# Reading a nanobody interface on a type-5 uracil-DNA glycosylase

The surface this nanobody covers is made of two helical stretches and an adjoining loop of a bacterial type-5 uracil-DNA glycosylase, a DNA repair enzyme. It mixes charged and polar side chains with a couple of leucines. All structures and outcomes here are computed, with nothing measured at the bench.

Target sequence: MQKLNQKIIACERCPRLRRYCKEIATEKRRAFSHDIYWGKPVPNFGDSKAEIIVVGLAPAAHGGNRTGRMFTGDRSGDWLYRALYKAGFANQSKCIDIKDGLKLKNCMVTTVNHCAPPNNKPLPQEILNCQEYLDKTILETKPKAMVALGAIAWNAIYDYFRRQDLAPSPKPKFAHGKSFLSRDRIFVVGSYHPSQQNTFTKRLTEEMLDSVFSLLQKQIT

Starting nanobody: QVQLVESGGGLVQPGGSLRLSCAASGSTFYLHRMGWYRQAPGEQRESVASMNRPGIAEYADSVKGRFTISRDNAKNTVALQMNSLKPEDTAVYYCHARAYRGPTRLHYWGQGTQVTVSS

Folding the sequences together gives this model.
Amino acid sequence: MQKLNQKIIACERCPRLRRYCKEIATEKRRAFSHDIYWGKPVPNFGDSKAEIIVVGLAPAAHGGNRTGRMFTGDRSGDWLYRALYKAGFANQSKCIDIKDGLKLKNCMVTTVNHCAPPNNKPLPQEILNCQEYLDKTILETKPKAMVALGAIAWNAIYDYFRRQDLAPSPKPKFAHGKSFLSRDRIFVVGSYHPSQQNTFTKRLTEEMLDSVFSLLQKQIT
Amino acid sequence: QVQLVESGGGLVQPGGSLRLSCAASGSTFYLHRMGWYRQAPGEQRESVASMNRPGIAEYADSVKGRFTISRDNAKNTVALQMNSLKPEDTAVYYCHARAYRGPTRLHYWGQGTQVTVSS
């Protein structure tokens, strides 16, 4: 895992994303004008021998791109790490920066893209360029279960299993609470992403997110 | 480009054993599936055994219980232990690897190594 994270941090495969992350790190948001932004590809966070992997979309421009840790420094992280704490996968719910003492227990957090994309929309080629890192994360962690945060993560996880000849057929459509079992018995459950839009509109509630982790815990016990 | 180099072929008596090895090299370092095909004279090339990166093996019915495939993902190598060999196993054995470039499925083949099972 440590060597994989070093390769992720050094990645230059997506020029548009690399330029955007660096521009945001220089320009900053007013609320963070005194911060030193990370501005690099954001590495995986958590337990390298975890039984569960949580897969998000990408770092936020002023979240993980600023703090250097997945889901850290924005609303989506506040929601995710609170749910992980309640489910026993984190030592605390507080997630501010890399010095806040947050450690994951039996959980790894990764994303489809490790660089913040403009408008939270990576290009198809950028998803493909980054695919290797997700694949290696799954292979090295050897999880029993996975959570897909949103449809893009769901599709990326399914495509990993398809490339390994382990995916169910036909492809299950993404929906909140939808699940499938890979042929090597890895349980995958979908959740709406805890984005600002989904959480402010109550498309995703904390109870809905907590239920996803409860279901996932039943699969690994 | 990926290059596959086989080794370990040869002549062996019925009931004998051989171990085939294959090493992958080149600019592609991520091979989703590696394995072995074989082709006897006048026959179509057929799948013998293959293994994905998680370590799940698939075997042709004709070789189950006699052949064992193994794979080292870090070294990009695959091996085939062939036991209880029969004259019907006589063929050229080809290393095969599968990768993806985006949505495109890519296939790589070795040059082949002869296996002859004869008294």

Numbering runs sequentially along each chain, without an antibody scheme, and every residue numbered above 119 belongs to the target. At the start, the nanobody's CDR1 lies across target Asp135, Lys136 and Arg163 to Asp165. CDR2 covers Leu139, Gln164 and Leu166, while CDR3 reaches Arg163 and Asp165. Each mutant is built on the running best and compared with it.

## 1. Pro54Phe + Arg105Tyr

Pro54 in CDR2 sits against target Leu139, Gln164 and Leu166, while Arg105 in CDR3 only grazes Asp165. The pair is predicted to be strongly deleterious, and the starting design stays. No reliable binding pose emerges. Phenylalanine may be too bulky for the proline's niche, though the two substitutions cannot be separated.

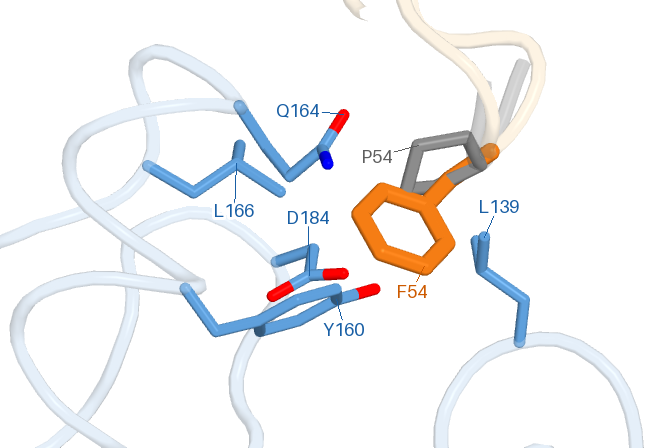
Pro54Phe, overlaid on the earlier pose near target Leu139, Gln164 and Leu166, with the old side chain gray, the new one orange and target residues blue. Only one of the repeated predictions is pictured each time, with dashes for its possible hydrogen bonds; the description keeps to bonds found in a majority of the models.

## 2. Tyr30Leu + His32Tyr

In CDR1, Tyr30 rests on target Asp135 and Lys136, and His32 lies against Arg163 and hydrogen-bonds to Gln164. This mutant is predicted to be strongly beneficial and becomes the running best.

Leu30 keeps the Lys136 contact, while Tyr32 packs against both Asp135 and Arg163 and hydrogen-bonds to Asp135. Tyrosine's longer reach probably lets it link the two helical stretches, and the smaller leucine may make room. The credit belongs to the pair.

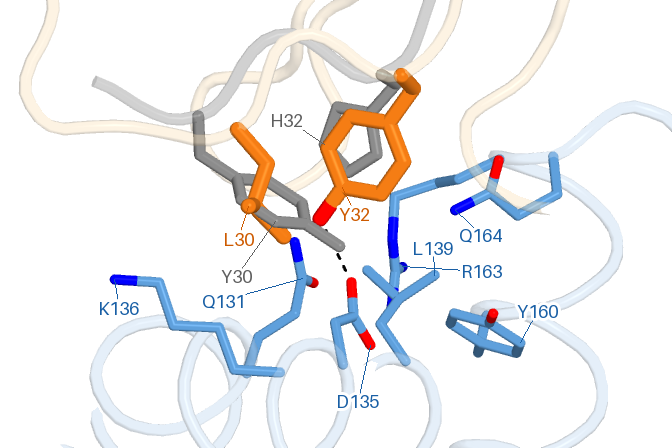
Tyr30Leu + His32Tyr with target Asp135, Lys136, Arg163 and Gln164.

## 3. Asn52Arg + Tyr100Gly

Asn52 in CDR2 hydrogen-bonds to the backbone of target Gln164, and Tyr100 in CDR3 leans on Arg163. The prediction is strongly deleterious, with no dependable pose. Arginine is probably too long to reproduce the short-range bond, and glycine has no ring to lay against Arg163. Either could be enough.

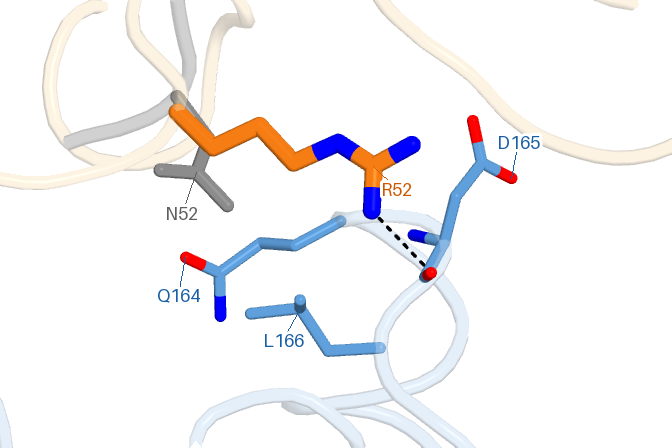
Asn52Arg beside target Gln164, Asp165 and Leu166.

## 4. Glu58Lys + Pro103Ser

Glu58 in CDR2 brushes target Arg183, and Pro103 in CDR3 contacts Leu128. Together the substitutions are predicted to be beneficial, and both are carried forward.

Ser103 still meets Leu128, Lys58 lightly touches Asp165, and the nanobody's Ile56 gains packing against Leu166. A positive charge may suit the neighborhood of Asp165, but these modest contact changes do not clearly explain the gain.

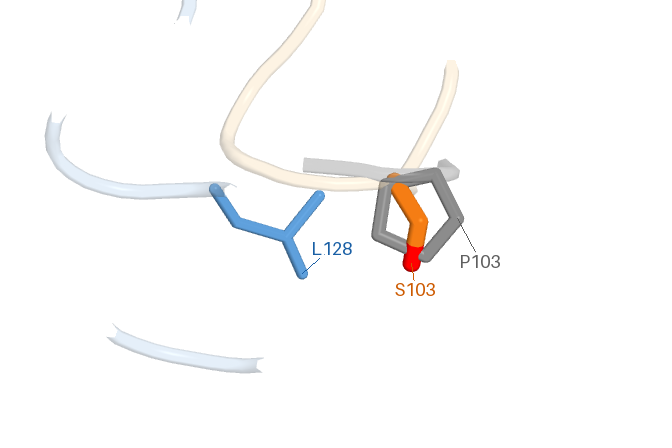
Pro103Ser next to target Leu128.

## 5. Tyr32Arg + Arg53Val

Tyr32 spans target Asp135 and Arg163. Arg53 in CDR2 packs against Leu139 and bonds to Gln164 through its own backbone. Replacing both is predicted to be strongly deleterious, and the complex has no convincing pose. An arginine at 32 could in principle pair with Asp135, but it would also face the like charge of Arg163. Branched valine may cover Leu139 poorly as well.

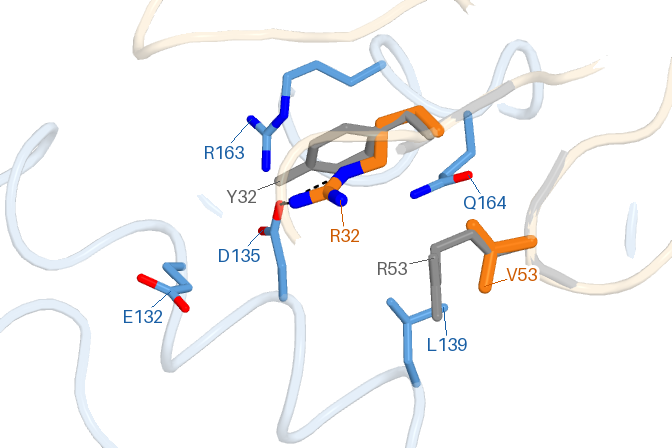
Tyr32Arg + Arg53Val near target Asp135, Leu139, Arg163 and Gln164.

## 6. Tyr32Met + Pro54Leu

Tyr32 supplies the hydrogen bond to target Asp135, and Pro54 nestles among Leu139, Gln164 and Leu166. This combination is predicted to be strongly deleterious.

The nanobody shifts, leaving Met32 without a stable contact and Leu54 on Leu166 alone. Its Leu31 moves onto Asp135, Leu139 and Gln164, while Asn52 loses its bond to the target backbone. Hydrophobicity alone seems a poor replacement for the shapes of these two rings.

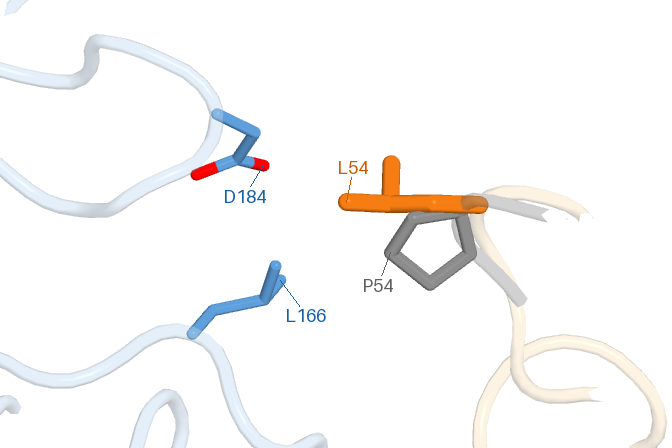
Pro54Leu near target Leu166 and Asp184, with the old binder overlaid on the mutant's pose.

## 7. Phe29His + Asn52Thr

Phe29 in CDR1 skims target Glu132, and Asn52 bonds to the Gln164 backbone. The result is predicted to be strongly deleterious.

His29 remains peripheral, Thr52 hardly reaches Gln164, and the backbone bond from the nanobody's Arg53 disappears too. Threonine's shorter reach is the likelier cause, although Phe29 could matter for the shape of CDR1.

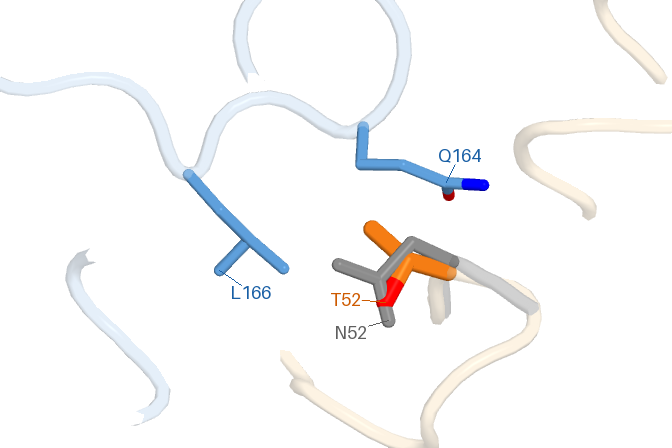
Asn52Thr beside target Gln164 and Leu166.

## 8. Arg53Gln

Arg53 lies over target Leu139, with its backbone bonded to Gln164. This single substitution is predicted to be beneficial and joins the running best.

Gln53 preserves both interactions and adds a side-chain hydrogen bond to Gln164. Tyr32 now packs against Gln164 too, although Leu30 loses contact with Leu139 and Ile56 with Leu166. The gain could come from the new bond or from having a smaller, uncharged residue over a leucine.

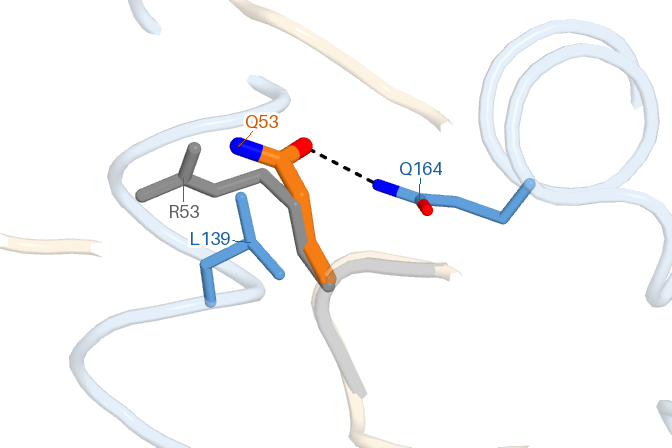
Arg53Gln with target Leu139 and Gln164.

## 9. Gln53Met

Gln53 covers target Leu139 and makes two hydrogen bonds to Gln164. Methionine here is predicted to be neutral, so glutamine stays.

Met53 keeps the backbone bond and packs against both residues, without the side-chain bond. That bond therefore looks dispensable, or replaceable by packing. What glutamine and methionine share is an uncharged, unbranched chain of medium length, which may be their advantage over arginine.

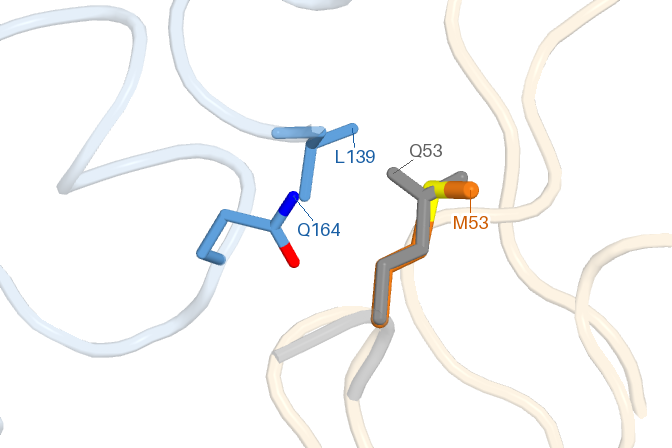
Gln53Met with target Leu139 and Gln164.

## 10. Tyr32Asp + Gly102Asn

Tyr32 now touches target Asp135, Arg163 and Gln164, while the backbone of Gly102 in CDR3 bonds to Gln131. The prediction for this pair is strongly deleterious.

Asp32 forms a salt bridge with Arg163 and a hydrogen bond to Gln164, and Asn102 bonds to Gln125 instead of Gln131. However, position 32 lets go of Asp135, and Leu30 slips from Glu132 and Lys136 onto Asp135. The new polar contacts apparently cannot repay those losses, and Asp32 may also be repelled by Asp135.

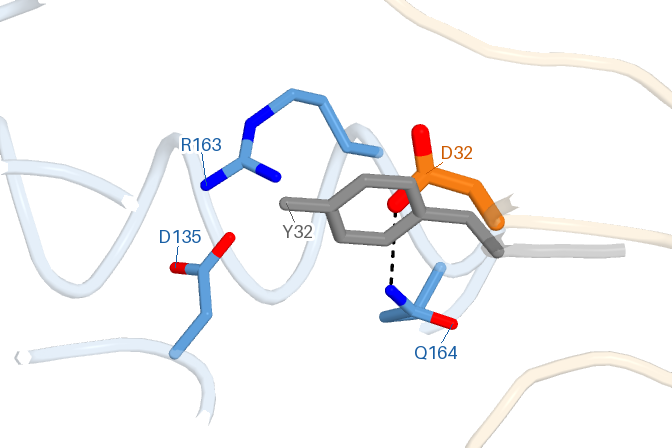
Tyr32Asp among target Asp135, Arg163 and Gln164.

## 11. Leu30Ile + Tyr32His

Leu30 rests against target Glu132 and Lys136, and Tyr32 reaches from Asp135 to Arg163 and Gln164. These fairly conservative substitutions are predicted to be strongly deleterious.

Ile30 keeps both of leucine's contacts, but His32 retains only Arg163, and Gln53 loses its side-chain bond to Gln164. This points toward position 32, where histidine seems too short to reach Asp135, though isoleucine is not tested alone.

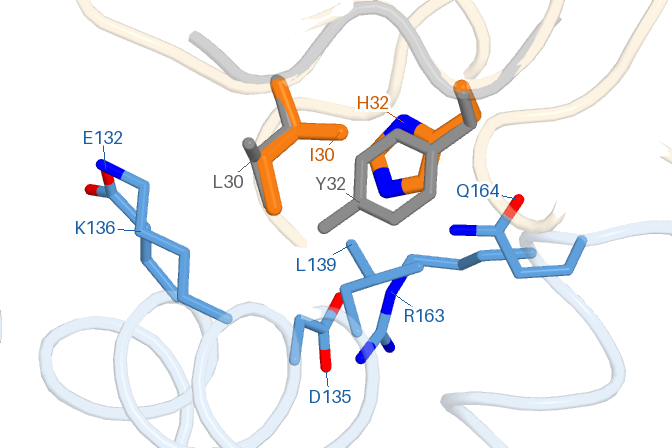
Leu30Ile + Tyr32His near target Glu132, Asp135, Lys136 and Arg163.

## 12. Arg33His

Arg33 in CDR1 forms a salt bridge with target Asp165. On its own, histidine is predicted to be strongly deleterious.

His33 scarcely touches Asp165, as fits a shorter and mostly uncharged side chain. Neighboring Tyr32 also loses Asp135, and the nanobody's Leu31 moves onto Glu132, Asp135 and Lys136. The salt bridge probably helps hold the whole of CDR1 in register.

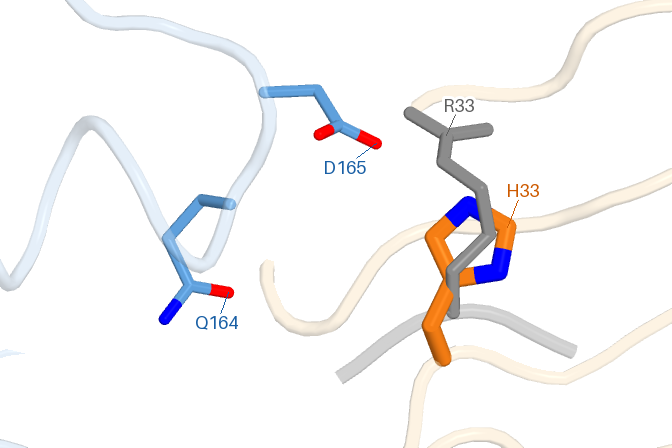
Arg33His beside target Gln164 and Asp165.

## 13. Pro54Ile + Ser103Val

In the running best, Pro54 contacts target Leu139 and Gln164, and Ser103 just grazes Leu128. The mutant is predicted to be strongly deleterious.

The pose moves, with Ile54 landing on Leu166 and Asp184, Val103 brushing Arg162, and Tyr32 parting from Asp135. All three larger residues tried at 54 so far accompany a shifted or uncertain pose. That suggests a need for compact proline, although each came with a second substitution.

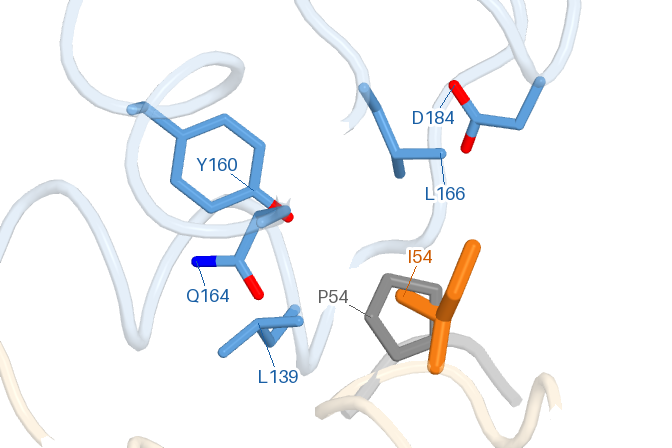
Pro54Ile with target Leu139, Gln164, Leu166 and Asp184.

## 14. Tyr32Trp + Gln53Tyr

Tyr32 hydrogen-bonds to target Asp135, and Gln53 engages Leu139 and Gln164. Enlarging both is predicted to be strongly deleterious.

Trp32 packs broadly, against Asp135, Leu139, Tyr160, Arg163 and Gln164, but makes no hydrogen bond to Asp135. Tyr53 keeps only Leu139, Leu30 leaves Glu132 and Lys136, and Gly102 loses Gln131. Two bulky rings may crowd the site, gaining local packing at the expense of the surrounding contacts.

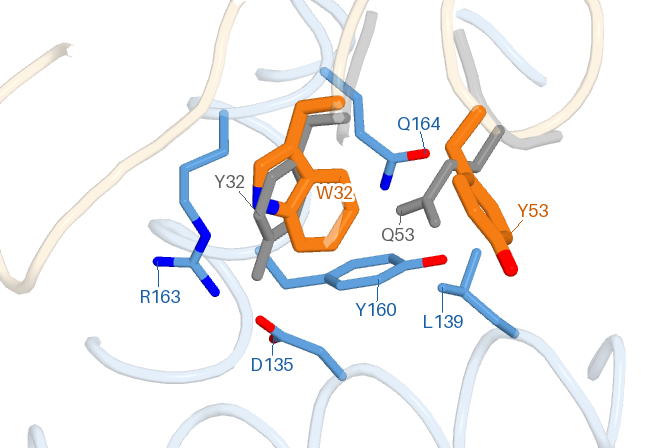
Tyr32Trp + Gln53Tyr near target Asp135, Leu139, Tyr160, Arg163 and Gln164.

## 15. Tyr32His + Arg98Ser

Tyr32 links target Asp135 with Arg163 and Gln164. Arg98 in CDR3 bonds to the Arg163 backbone and forms a salt bridge with Asp165. This pair is predicted to be deleterious.

His32 again holds only Arg163, and Ser98 makes no lasting contact. The nanobody's Arg105 picks up a salt bridge to Asp165, and Tyr100 gains Arg162. Those replacements may explain why the setback is milder than in mutant 11.

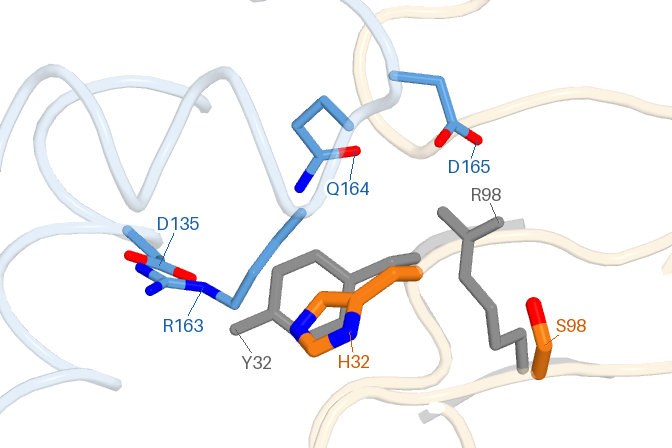
Tyr32His + Arg98Ser with target Asp135, Arg163, Gln164 and Asp165.

## 16. Thr28His + Leu30Tyr

Thr28 in CDR1 sits at the fringe of target Glu132, while Leu30 packs against Glu132 and Lys136. The outcome is predicted to be strongly deleterious.

His28 stays marginal and Tyr30 keeps only Lys136. Tyr32, though unchanged, loses both Asp135 and Arg163. A large ring at 30 may displace it, which would fit the idea that Leu30 and Tyr32 cooperate in mutant 2. A contribution from His28 remains possible.

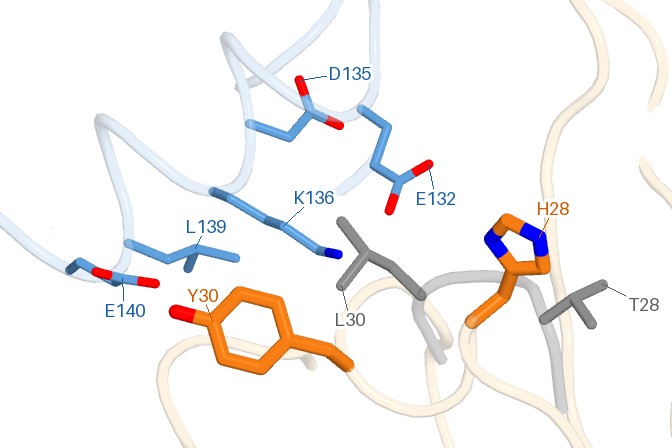
Thr28His + Leu30Tyr near target Glu132, Asp135 and Lys136.

## 17. Arg33Tyr + Arg98Tyr

Both nanobody arginines form salt bridges with target Asp165, and Arg98 also bonds to the Arg163 backbone. Exchanging them for tyrosines is predicted to be strongly deleterious.

Tyr33 merely packs against Asp165, and Tyr98 finds no steady partner. Lys58 steps in with a salt bridge to Asp165, but one lysine apparently cannot replace two well-placed arginines.

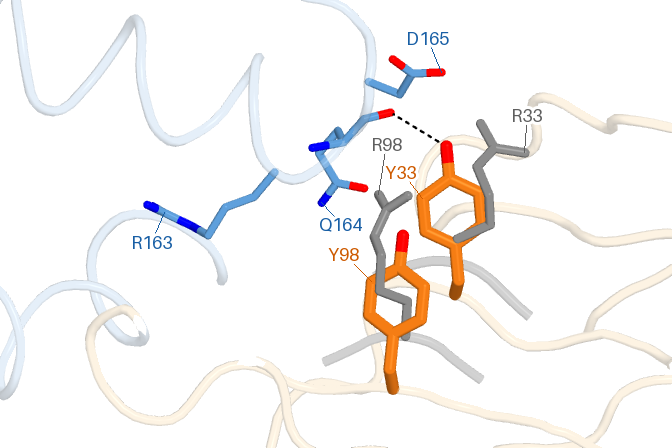
Arg33Tyr + Arg98Tyr beside target Arg163, Gln164 and Asp165.

## 18. Arg98Gly + Tyr100His

Arg98 grips target Asp165 and the Arg163 backbone, while Tyr100 lies against Arg163. These substitutions are predicted to be strongly deleterious.

His100 keeps the packing and takes over a hydrogen bond to the Arg163 backbone. Gly98 has no stable contact, however, and Gly102 loses Gln131. The missing salt bridge is a plausible cause, and glycine may also loosen CDR3.

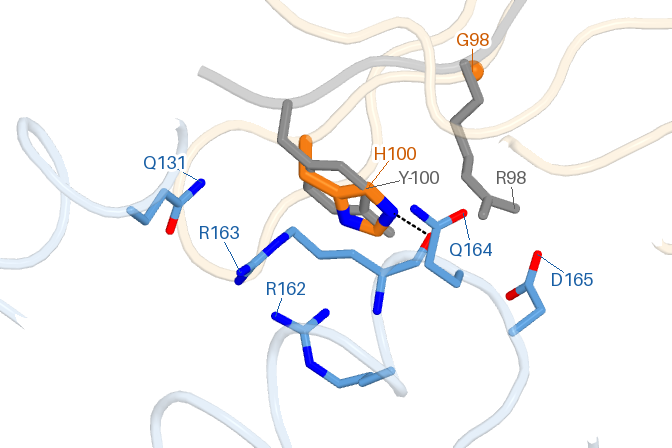
Arg98Gly + Tyr100His near target Gln131, Arg163 and Asp165.

## What the predictions favor

The best design overall is mutant 8, carrying Tyr30Leu + His32Tyr + Arg53Gln + Glu58Lys + Pro103Ser. It is predicted to be a large improvement on the start, with a confidently modelled interface.

Final nanobody: QVQLVESGGGLVQPGGSLRLSCAASGSTFLLYRMGWYRQAPGEQRESVASMNQPGIAKYADSVKGRFTISRDNAKNTVALQMNSLKPEDTAVYYCHARAYRGSTRLHYWGQGTQVTVSS

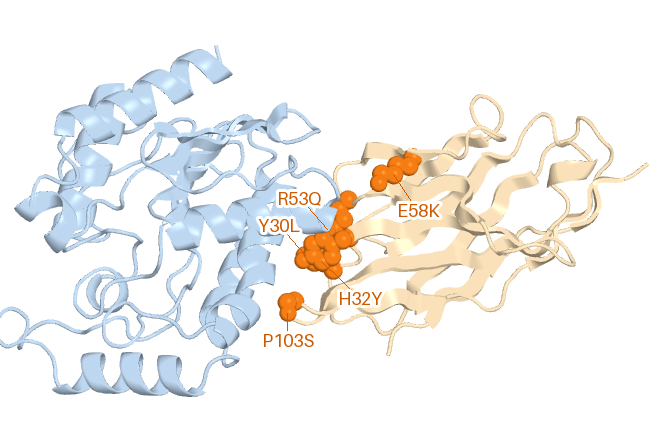
The final complex, with the target pale blue, the nanobody pale orange and side chains that differ from the start as orange spheres.

The predictions favor a binder centered on the target's Arg163 to Asp165 segment. Asp165 wants long, positive partners, here Arg33 and Arg98, with the cleanest evidence for Arg33. Tyrosine at 32 packs against Arg163 and Gln164 while hydrogen-bonding to Asp135, and leucine at 30 covers Glu132 and Lys136 without apparently crowding it.

In CDR2, the favored arrangement is Asn52 bonded to the Gln164 backbone, an uncharged glutamine or methionine at 53 over Leu139, and compact Pro54. In CDR3, Tyr100 covers Arg163 and the Gly102 backbone bonds to Gln131. Peripheral Lys58 and Ser103 are favored as a pair, for unclear reasons.

Avoid removing the arginines around Asp165, replacing Tyr32 or Asn52, or adding bulk at 30 and 54, bearing in mind that most of this evidence comes from paired substitutions. In these models, a new salt bridge or broader packing does not pay when it costs the contacts that tie the two helical stretches together.